Biochemist: The target is a putative glyoxalase family protein. Where does the minibinder sit on it?

Structural biologist: Against a patch of helices and neighboring loops, which it meets with the first and third helices of its 69-residue chain. Every structure and every shift in binding here is computed, not measured.

Biochemist: The target sequence is: MIQGIDHIQLAMPRGEEPRARAFYGGLLGLREVPKPPELAKRGGLWFELADGRALHLGVEEPFLPAKKAHPGFRATELEALGARLHGADCVVTWDSSVPGVRRFHSADPFGNRLEFQEQTAGR

The starting binder is: GFVEQIENFLKFAREELKKHPKSPEGKALAKALKEFEKQLKKYTDKDRKIVEKYAAKAAIALYKFLKKN

Structure prediction before any mutation:
Amino acid sequence: MIQGIDHIQLAMPRGEEPRARAFYGGLLGLREVPKPPELAKRGGLWFELADGRALHLGVEEPFLPAKKAHPGFRATELEALGARLHGADCVVTWDSSVPGVRRFHSADPFGNRLEFQEQTAGR
Amino acid sequence: GFVEQIENFLKFAREELKKHPKSPEGKALAKALKEFEKQLKKYTDKDRKIVEKYAAKAAIALYKFLKKN
Repeated sequence: MIQGIDHIQLAMPRGEEPRARAFYGGLLGLREVPKPPELAKRGGLWFELADGRALHLGVEEPFLPAKKAHPGFRATELEALGARLHGADCVVTWDSSVPGVRRFHSADPFGNRLEFQEQTAGR
Repeated sequence: GFVEQIENFLKFAREELKKHPKSPEGKALAKALKEFEKQLKKYTDKDRKIVEKYAAKAAIALYKFLKKN
């Protein structure tokens, strides 16, 4: 039976690993993990989330970001993350439309839509 | 772990900086990396919040550098 999400895959343009690494590895602080050698030939990058699940960026040609589809990430210290992204000239659009949820939307360097949520224990 | 992730970031950032070191964004990145390395030498693992603050500044500078170059 389905037990949960193992990983999320986003698309990226060919040859853009430095910008993806700077965004996901640098700004978001995700740990980059090596791809199996056979898959590394295709380009792209793999990252690990704090809960051990993975984020994959796969090369897609031609590249077009989805307009609405996006991953929603659980995060801590959401205001600090938003300030970091804003300081890097990334889009940060706060959204309070879901009661009890603090969240904002952003985009990676390629236009992939991203969502970040914080659910604080003990409010 | 945390140390390895920092070392990999610094290696990556220095390699990218070499490609366009004299741009305004390149000068900002060089300054942010120098300050991050200085704080890294001053602090142990128990001072992780300070290291993370300077790591974030360096990550911002690197991302702006790569957007422009």

Each trial is compared with the baseline, the best design so far. The binder's Leu66, in helix 3, rests against target Pro18 and Arg19, and its backbone hydrogen-bonds to Arg19. Would predicted binding be better or worse after changing leucine 66 to glutamine?

Structural biologist: Neither, it should be similar, so the baseline stays. Gln66 still touches Arg19 and hydrogen-bonds to Pro18's backbone, while binder Tyr63 loses target Ala22. The gains and losses may cancel.

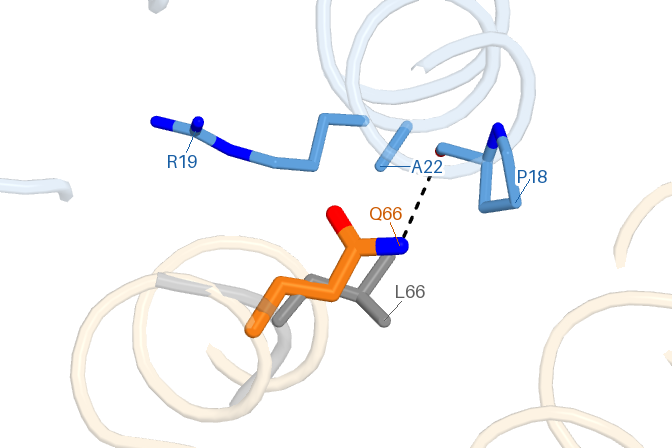
Leucine 66 to glutamine, with the old side chain gray, the new one orange, and target Pro18, Arg19 and Ala22 blue. In every panel, a dashed line is a polar contact in that particular model; the text goes by what most predictions agree on, which may be fewer bonds.

Biochemist: Binder Ala59, in helix 3, lies against target Gly26 and Leu27. Does alanine 59 to valine leave predicted affinity intact?

Structural biologist: No, it drops. Valine adds target Arg84, but binder Phe9, Ala56 and Ile60 lose target Gly26, Arg84 and Leu27, respectively. The branched side chain probably wedges the surfaces apart.

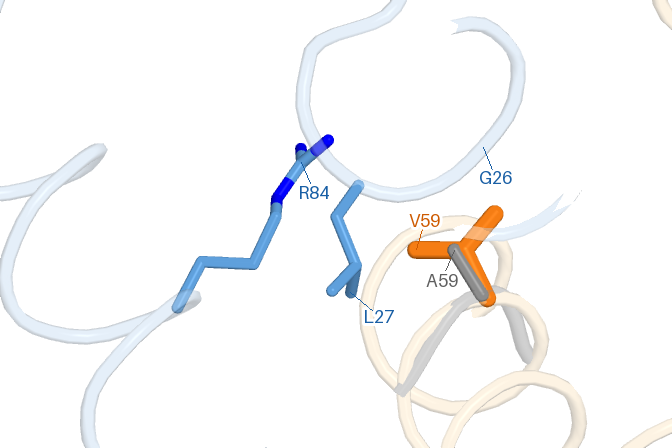
Alanine 59 to valine, with target Gly26, Leu27 and Arg84.

Biochemist: In helix 1, binder Gln5 hydrogen-bonds to the backbone of target Gly29 and Leu30 and leans on Arg31. Would glutamine 5 to serine make a stronger or weaker candidate?

Structural biologist: Weaker, the prediction suggests. Ser5 has no lasting target contact and is probably too short to reach that loop.

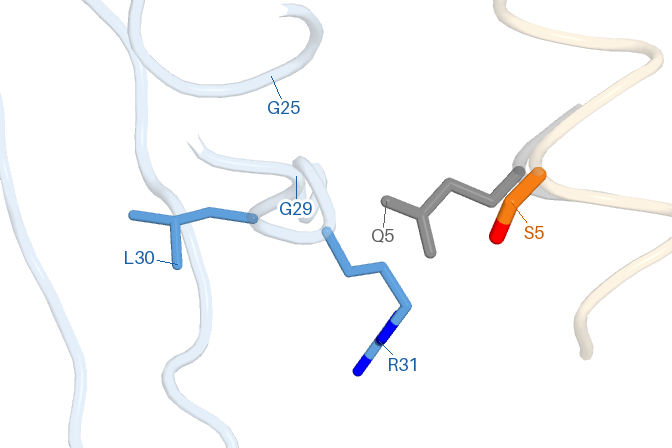
Glutamine 5 to serine, with target Gly25, Gly29, Leu30 and Arg31.

Biochemist: Binder Phe12, in helix 1, covers target Pro18, Arg21 and Ala22. Would binding be better or worse after phenylalanine 12 to aspartate?

Structural biologist: Far worse, as modelled. Asp12 forms a salt bridge with Arg21 but gives up the ring's packing. A charge pair apparently cannot replace that nonpolar cover.

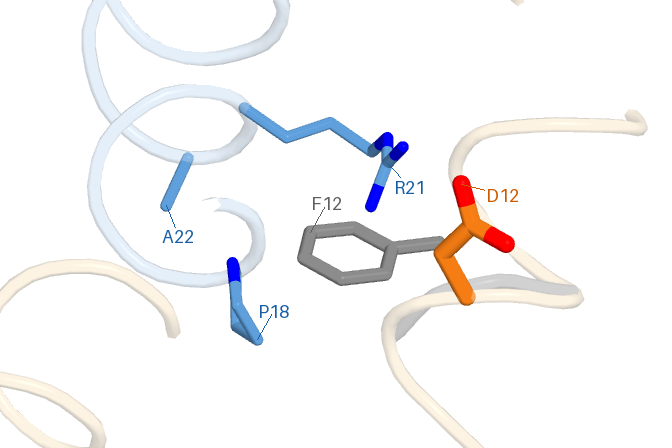
Phenylalanine 12 to aspartate, with target Pro18, Arg21 and Ala22.

Biochemist: Near Phe12, binder Glu16 touches target Pro18, while Tyr63 in helix 3 nestles among target Ala22, Phe23, Leu27, Cys90 and Pro109. Does combining phenylalanine 12 to isoleucine, glutamate 16 to valine and tyrosine 63 to phenylalanine leave affinity intact?

Structural biologist: No, predicted affinity falls sharply. The binder cannot be placed reliably on the target, so there are no new contacts to interpret, and no single change can be blamed.

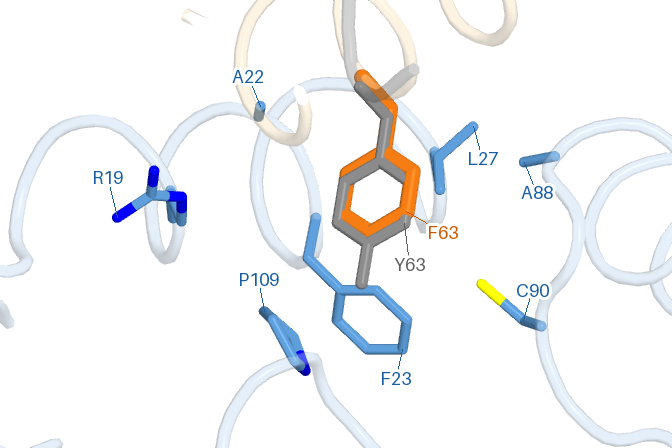
Tyrosine 63 to phenylalanine, with target Arg19, Ala22, Phe23, Leu27, Ala88, Cys90 and Pro109.

Biochemist: Back to binder Gln5, which bonds to the target's loop backbone. Would glutamine 5 to arginine give a stronger or weaker candidate?

Structural biologist: Neither; it is predicted to be about equivalent, and glutamine stays. Arg5 only grazes target Gly29, Leu30 and Arg31. Its length may offer something serine cannot, though these contacts don't fully explain the tolerance.

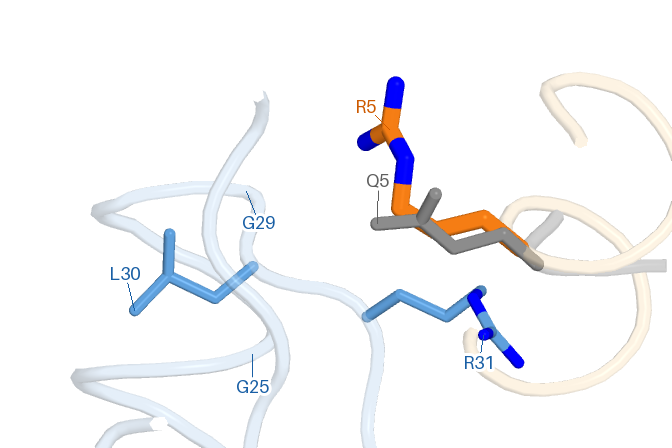
Glutamine 5 to arginine, with target Gly25, Gly29, Leu30 and Arg31.

Biochemist: Binder Phe9, in helix 1, touches target Gly26. In helix 3, Ala56 meets target Arg84, and Ile60 meets target Leu27, Arg84 and Ala88. Would binding be better or worse after phenylalanine 9 to histidine, alanine 56 to lysine and isoleucine 60 to arginine?

Structural biologist: Worse, by the prediction. His9 touches target Arg21, Gly25 and Gly26, Lys56 sits against the likewise positive Arg84, and Arg60 trades Leu27 for target Gly87. Repulsion and lost nonpolar contact are plausible causes, but the trial doesn't separate them.

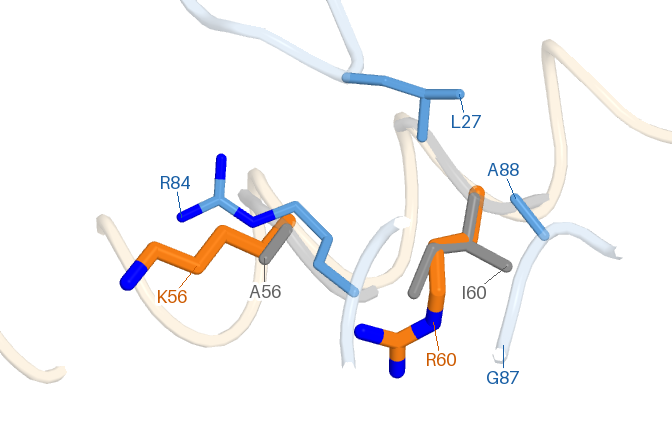
Isoleucine 60 to arginine and alanine 56 to lysine, with target Leu27, Arg84, Gly87 and Ala88.

Biochemist: Binder Gln5 holds the target loop, while Phe12 and Ala59 lie along the target's helical stretch from Pro18 to Leu27. Does affinity survive glutamine 5 to leucine, phenylalanine 12 to valine and alanine 59 to leucine?

Structural biologist: No, computed affinity drops steeply, and no dependable bound arrangement emerges. Losing the amide, losing the ring and crowding position 59 could each contribute.

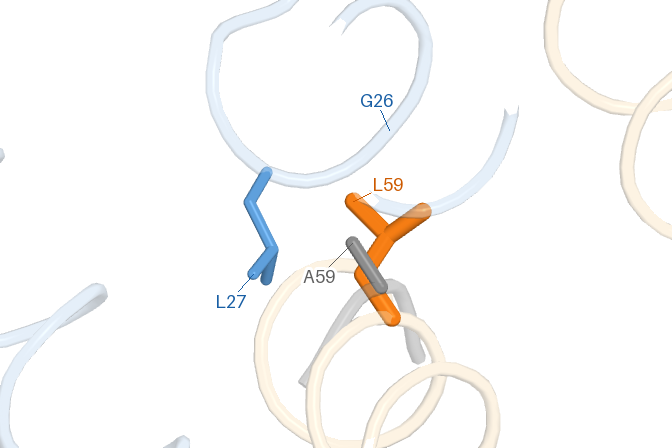
Alanine 59 to leucine, with target Gly26 and Leu27.

Biochemist: Phenylalanine 12 to tyrosine adds a hydroxyl to the ring covering target Pro18, Arg21 and Ala22. Is that a stronger or weaker candidate?

Structural biologist: Much weaker, as predicted here. Tyr12 hydrogen-bonds to Pro18's backbone and keeps Arg21, but no longer packs against Pro18 or Ala22. Accommodating the hydroxyl may displace the ring. As with aspartate, a new polar contact seems poor compensation.

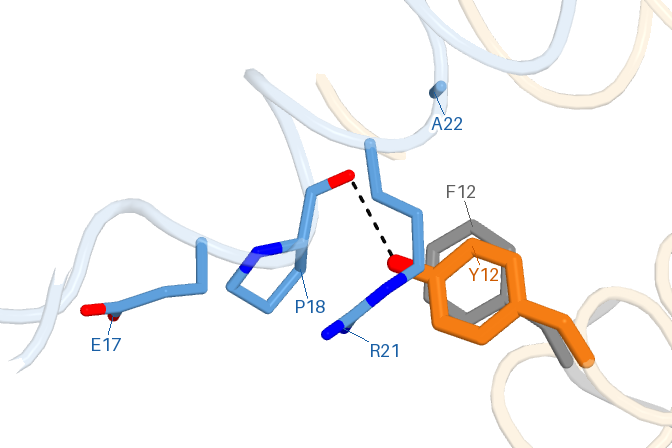
Phenylalanine 12 to tyrosine, with target Glu17, Pro18, Arg21 and Ala22.

Biochemist: Binder Phe65, in helix 3, has no persistent target contact. Would binding be better or worse after phenylalanine 65 to tyrosine?

Structural biologist: Better, as modelled, so Tyr65 joins the baseline. It makes no regular contact either, so the interface doesn't explain the gain. A more polar ring may simply suit that spot on the binder.

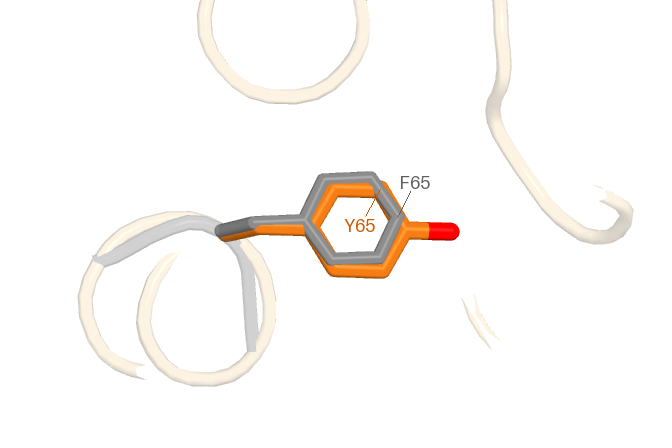
Phenylalanine 65 to tyrosine, with no target residue near enough to draw.

Biochemist: Binder Lys67, in helix 3, just brushes target Arg19 and Asp89. Gln5 still holds the loop, and Ala59 faces target Gly26 and Leu27. Would glutamine 5 to tyrosine, alanine 59 to phenylalanine and lysine 67 to tryptophan make a stronger or weaker candidate?

Structural biologist: Weaker, the prediction indicates. Tyr5 lies against target Gly25 and Gly29, bonding to Gly25's backbone. Phe59 adds target Arg84, and Trp67 meets target Arg19 and Pro109, with a backbone hydrogen bond to Arg19. Binder Ile60 shifts from Leu27 to target Gly87. Valine at 59 also cost that Leu27 contact, so crowding is possible, though not isolated here.

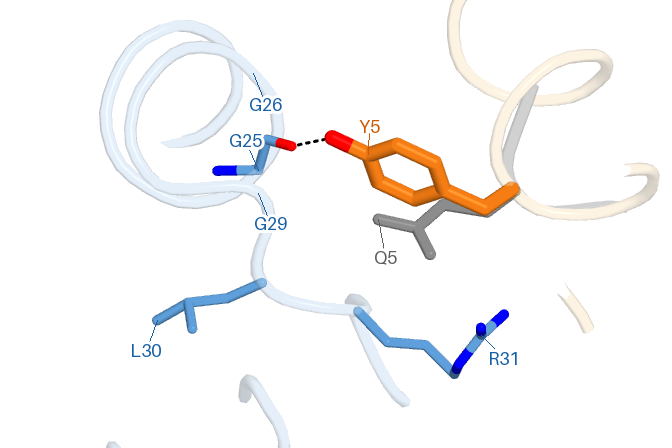
Glutamine 5 to tyrosine, with target Gly25, Gly26, Gly29, Leu30 and Arg31.

Biochemist: Binder Lys64, in helix 3, hydrogen-bonds to target Gly87's backbone and touches Ala88. Leu66 rests on target Pro18 and Arg19, and Lys67 skims Arg19 and Asp89. Do lysine 64 to glutamine, leucine 66 to alanine and lysine 67 to methionine leave affinity intact?

Structural biologist: No, expected affinity drops. Gln64 keeps the Gly87 bond but loses Ala88, and Ala66 loses Pro18. Met67 meets target Arg19 and Pro109, its backbone bonding to Arg19. Elsewhere, binder Gln5 loses target Leu30 and Arg31, and Ile60 loses target Leu27. Thinner packing at this end may shift the whole binder.

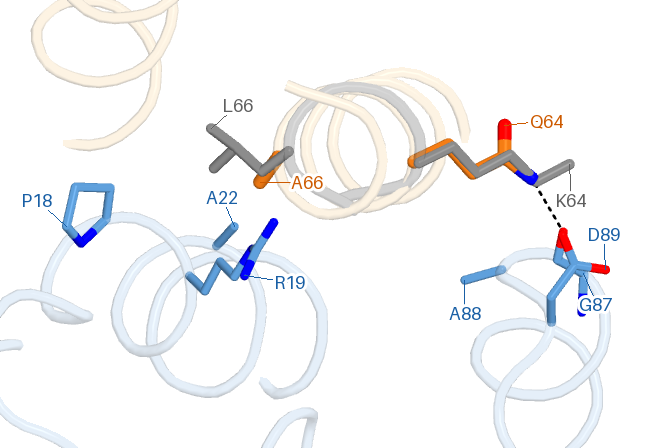
Leucine 66 to alanine and lysine 64 to glutamine, with target Pro18, Arg19, Ala22, Gly87, Ala88 and Asp89.

Biochemist: Binder Ala56 sits against target Arg84. Would alanine 56 to glutamate be a stronger or weaker candidate?

Structural biologist: Weaker, as computed. Glu56 keeps that contact and forms a salt bridge with Arg84, but binder Gln5 loses its bond to target Leu30. The bridge may not repay the cost of stripping water from the charges and fitting a larger side chain.

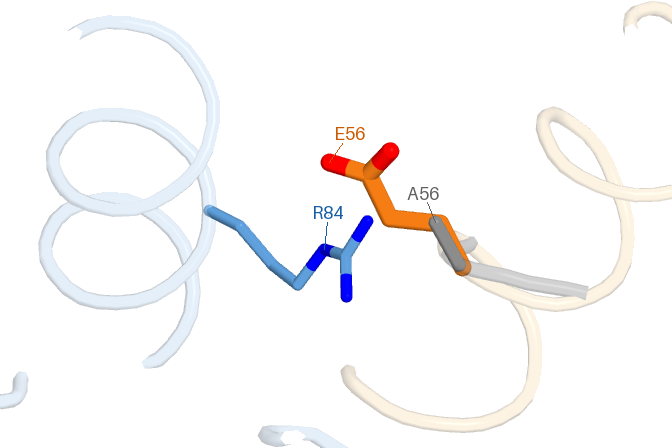
Alanine 56 to glutamate, with target Arg84.

Biochemist: Binder Glu4, in helix 1, has no stable target contact. Ile60 touches target Leu27, Arg84 and Ala88, and Tyr63 fills the pocket around target Phe23. Would binding be better or worse after glutamate 4 to methionine, isoleucine 60 to tryptophan and tyrosine 63 to leucine?

Structural biologist: Far worse, by the prediction. Met4 stays unengaged, and Trp60 lies against target Ala88 and Asp89, hydrogen-bonding to the latter. Leu63 touches target Arg19, Ala22 and Phe23 but misses Leu27, Cys90 and Pro109. Binder Lys49 gains a salt bridge with target Glu77, yet Lys64 loses target Gly87 and Ala88, and Gln5 loses target Leu30. Disrupted central packing is the likely cause, though the changes aren't separated.

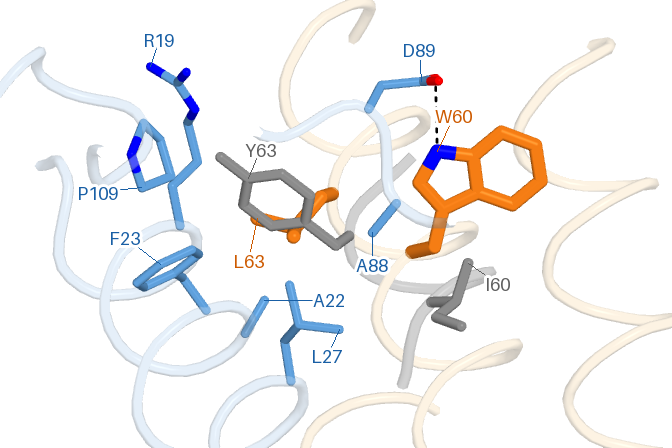
Tyrosine 63 to leucine and isoleucine 60 to tryptophan, with target Arg19, Ala22, Phe23, Leu27, Ala88, Asp89 and Pro109.

Biochemist: Binder Lys67 makes only glancing contact with target Arg19 and Asp89. Does lysine 67 to methionine alone leave affinity unchanged?

Structural biologist: No, predicted affinity actually increases, and Met67 is carried forward. It settles against target Arg19 and Pro109, where a flexible nonpolar chain probably suits the arginine's stem and the proline ring. The earlier loss with Met67 therefore likely comes from the changes at 64, 66 or both.

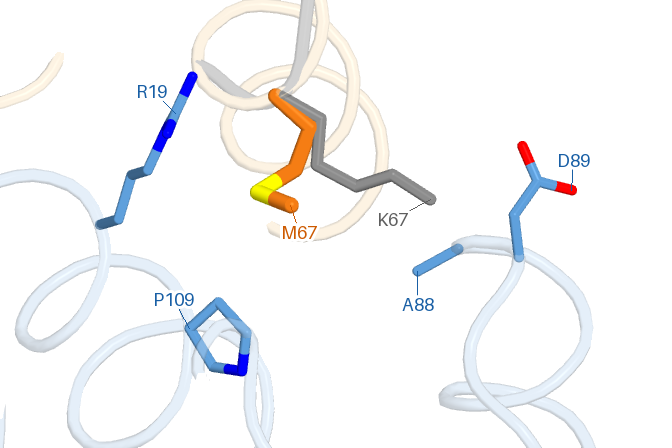
Lysine 67 to methionine, with target Arg19, Ala88, Asp89 and Pro109.

Biochemist: Binder Glu7 and Arg14 in helix 1, and Asp47 in a loop, have no sustained target contact. Would glutamate 7 to lysine, arginine 14 to lysine and aspartate 47 to asparagine give a stronger or weaker candidate?

Structural biologist: Stronger, the prediction suggests, and all three enter the baseline. None engages the target, and binder Ile60 loses target Leu27, so contacts don't account for it. The more positive overall charge might matter, but no change can be credited alone.

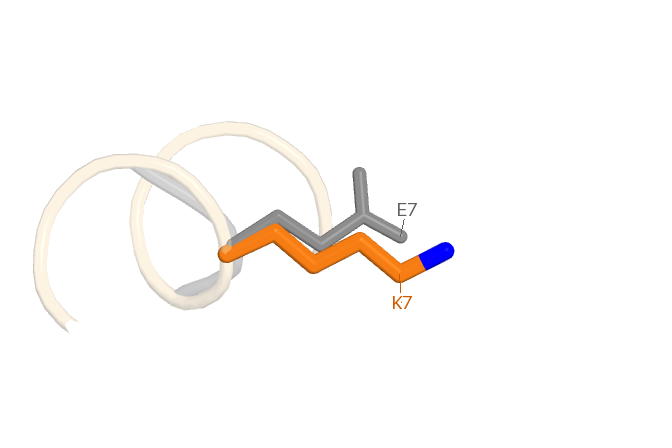
Glutamate 7 to lysine, with no target residue near enough to draw.

Biochemist: Which design ranks best overall?

Structural biologist: The one carrying Lys7, Lys14, Asn47, Tyr65 and Met67. It is predicted to bind far better than the start, with a confidently modelled interface that includes a salt bridge from binder Lys49 to target Glu77.

Its sequence is: GFVEQIKNFLKFAKEELKKHPKSPEGKALAKALKEFEKQLKKYTDKNRKIVEKYAAKAAIALYKYLMKN

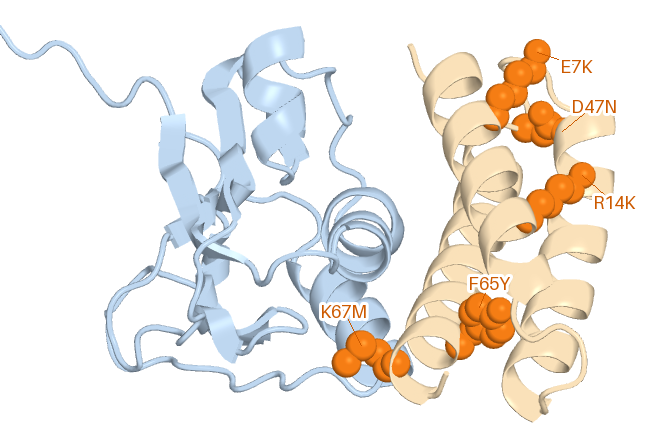
The whole final complex, with the target pale blue, the binder pale orange, and side chains that differ from the start as orange spheres.

Biochemist: So what does this target want from a binder?

Structural biologist: On helix 1, the predictions strongly favor phenylalanine at 12, over target Pro18, Arg21 and Ala22, where even tyrosine is costly. Position 5 favors a long polar side chain that reaches the target loop, with glutamine and arginine about equal.

On helix 3, they favor small alanines at 56 and 59, and methionine at 67 against target Arg19 and Pro109. The best design also keeps Tyr63 in the largely nonpolar pocket, with Ile60 and Lys64 beside it, although those positions change only in combinations. Position 66 accepts leucine or glutamine. Away from the interface, Tyr65 is favored, as are Lys7, Lys14 and Asn47 as a set.

The predictions disfavor replacing Phe12, shortening position 5 to serine, adding bulk at 59 and, probably, either charge at 56. On this surface, they generally favor snug existing packing over an extra salt bridge or hydrogen bond.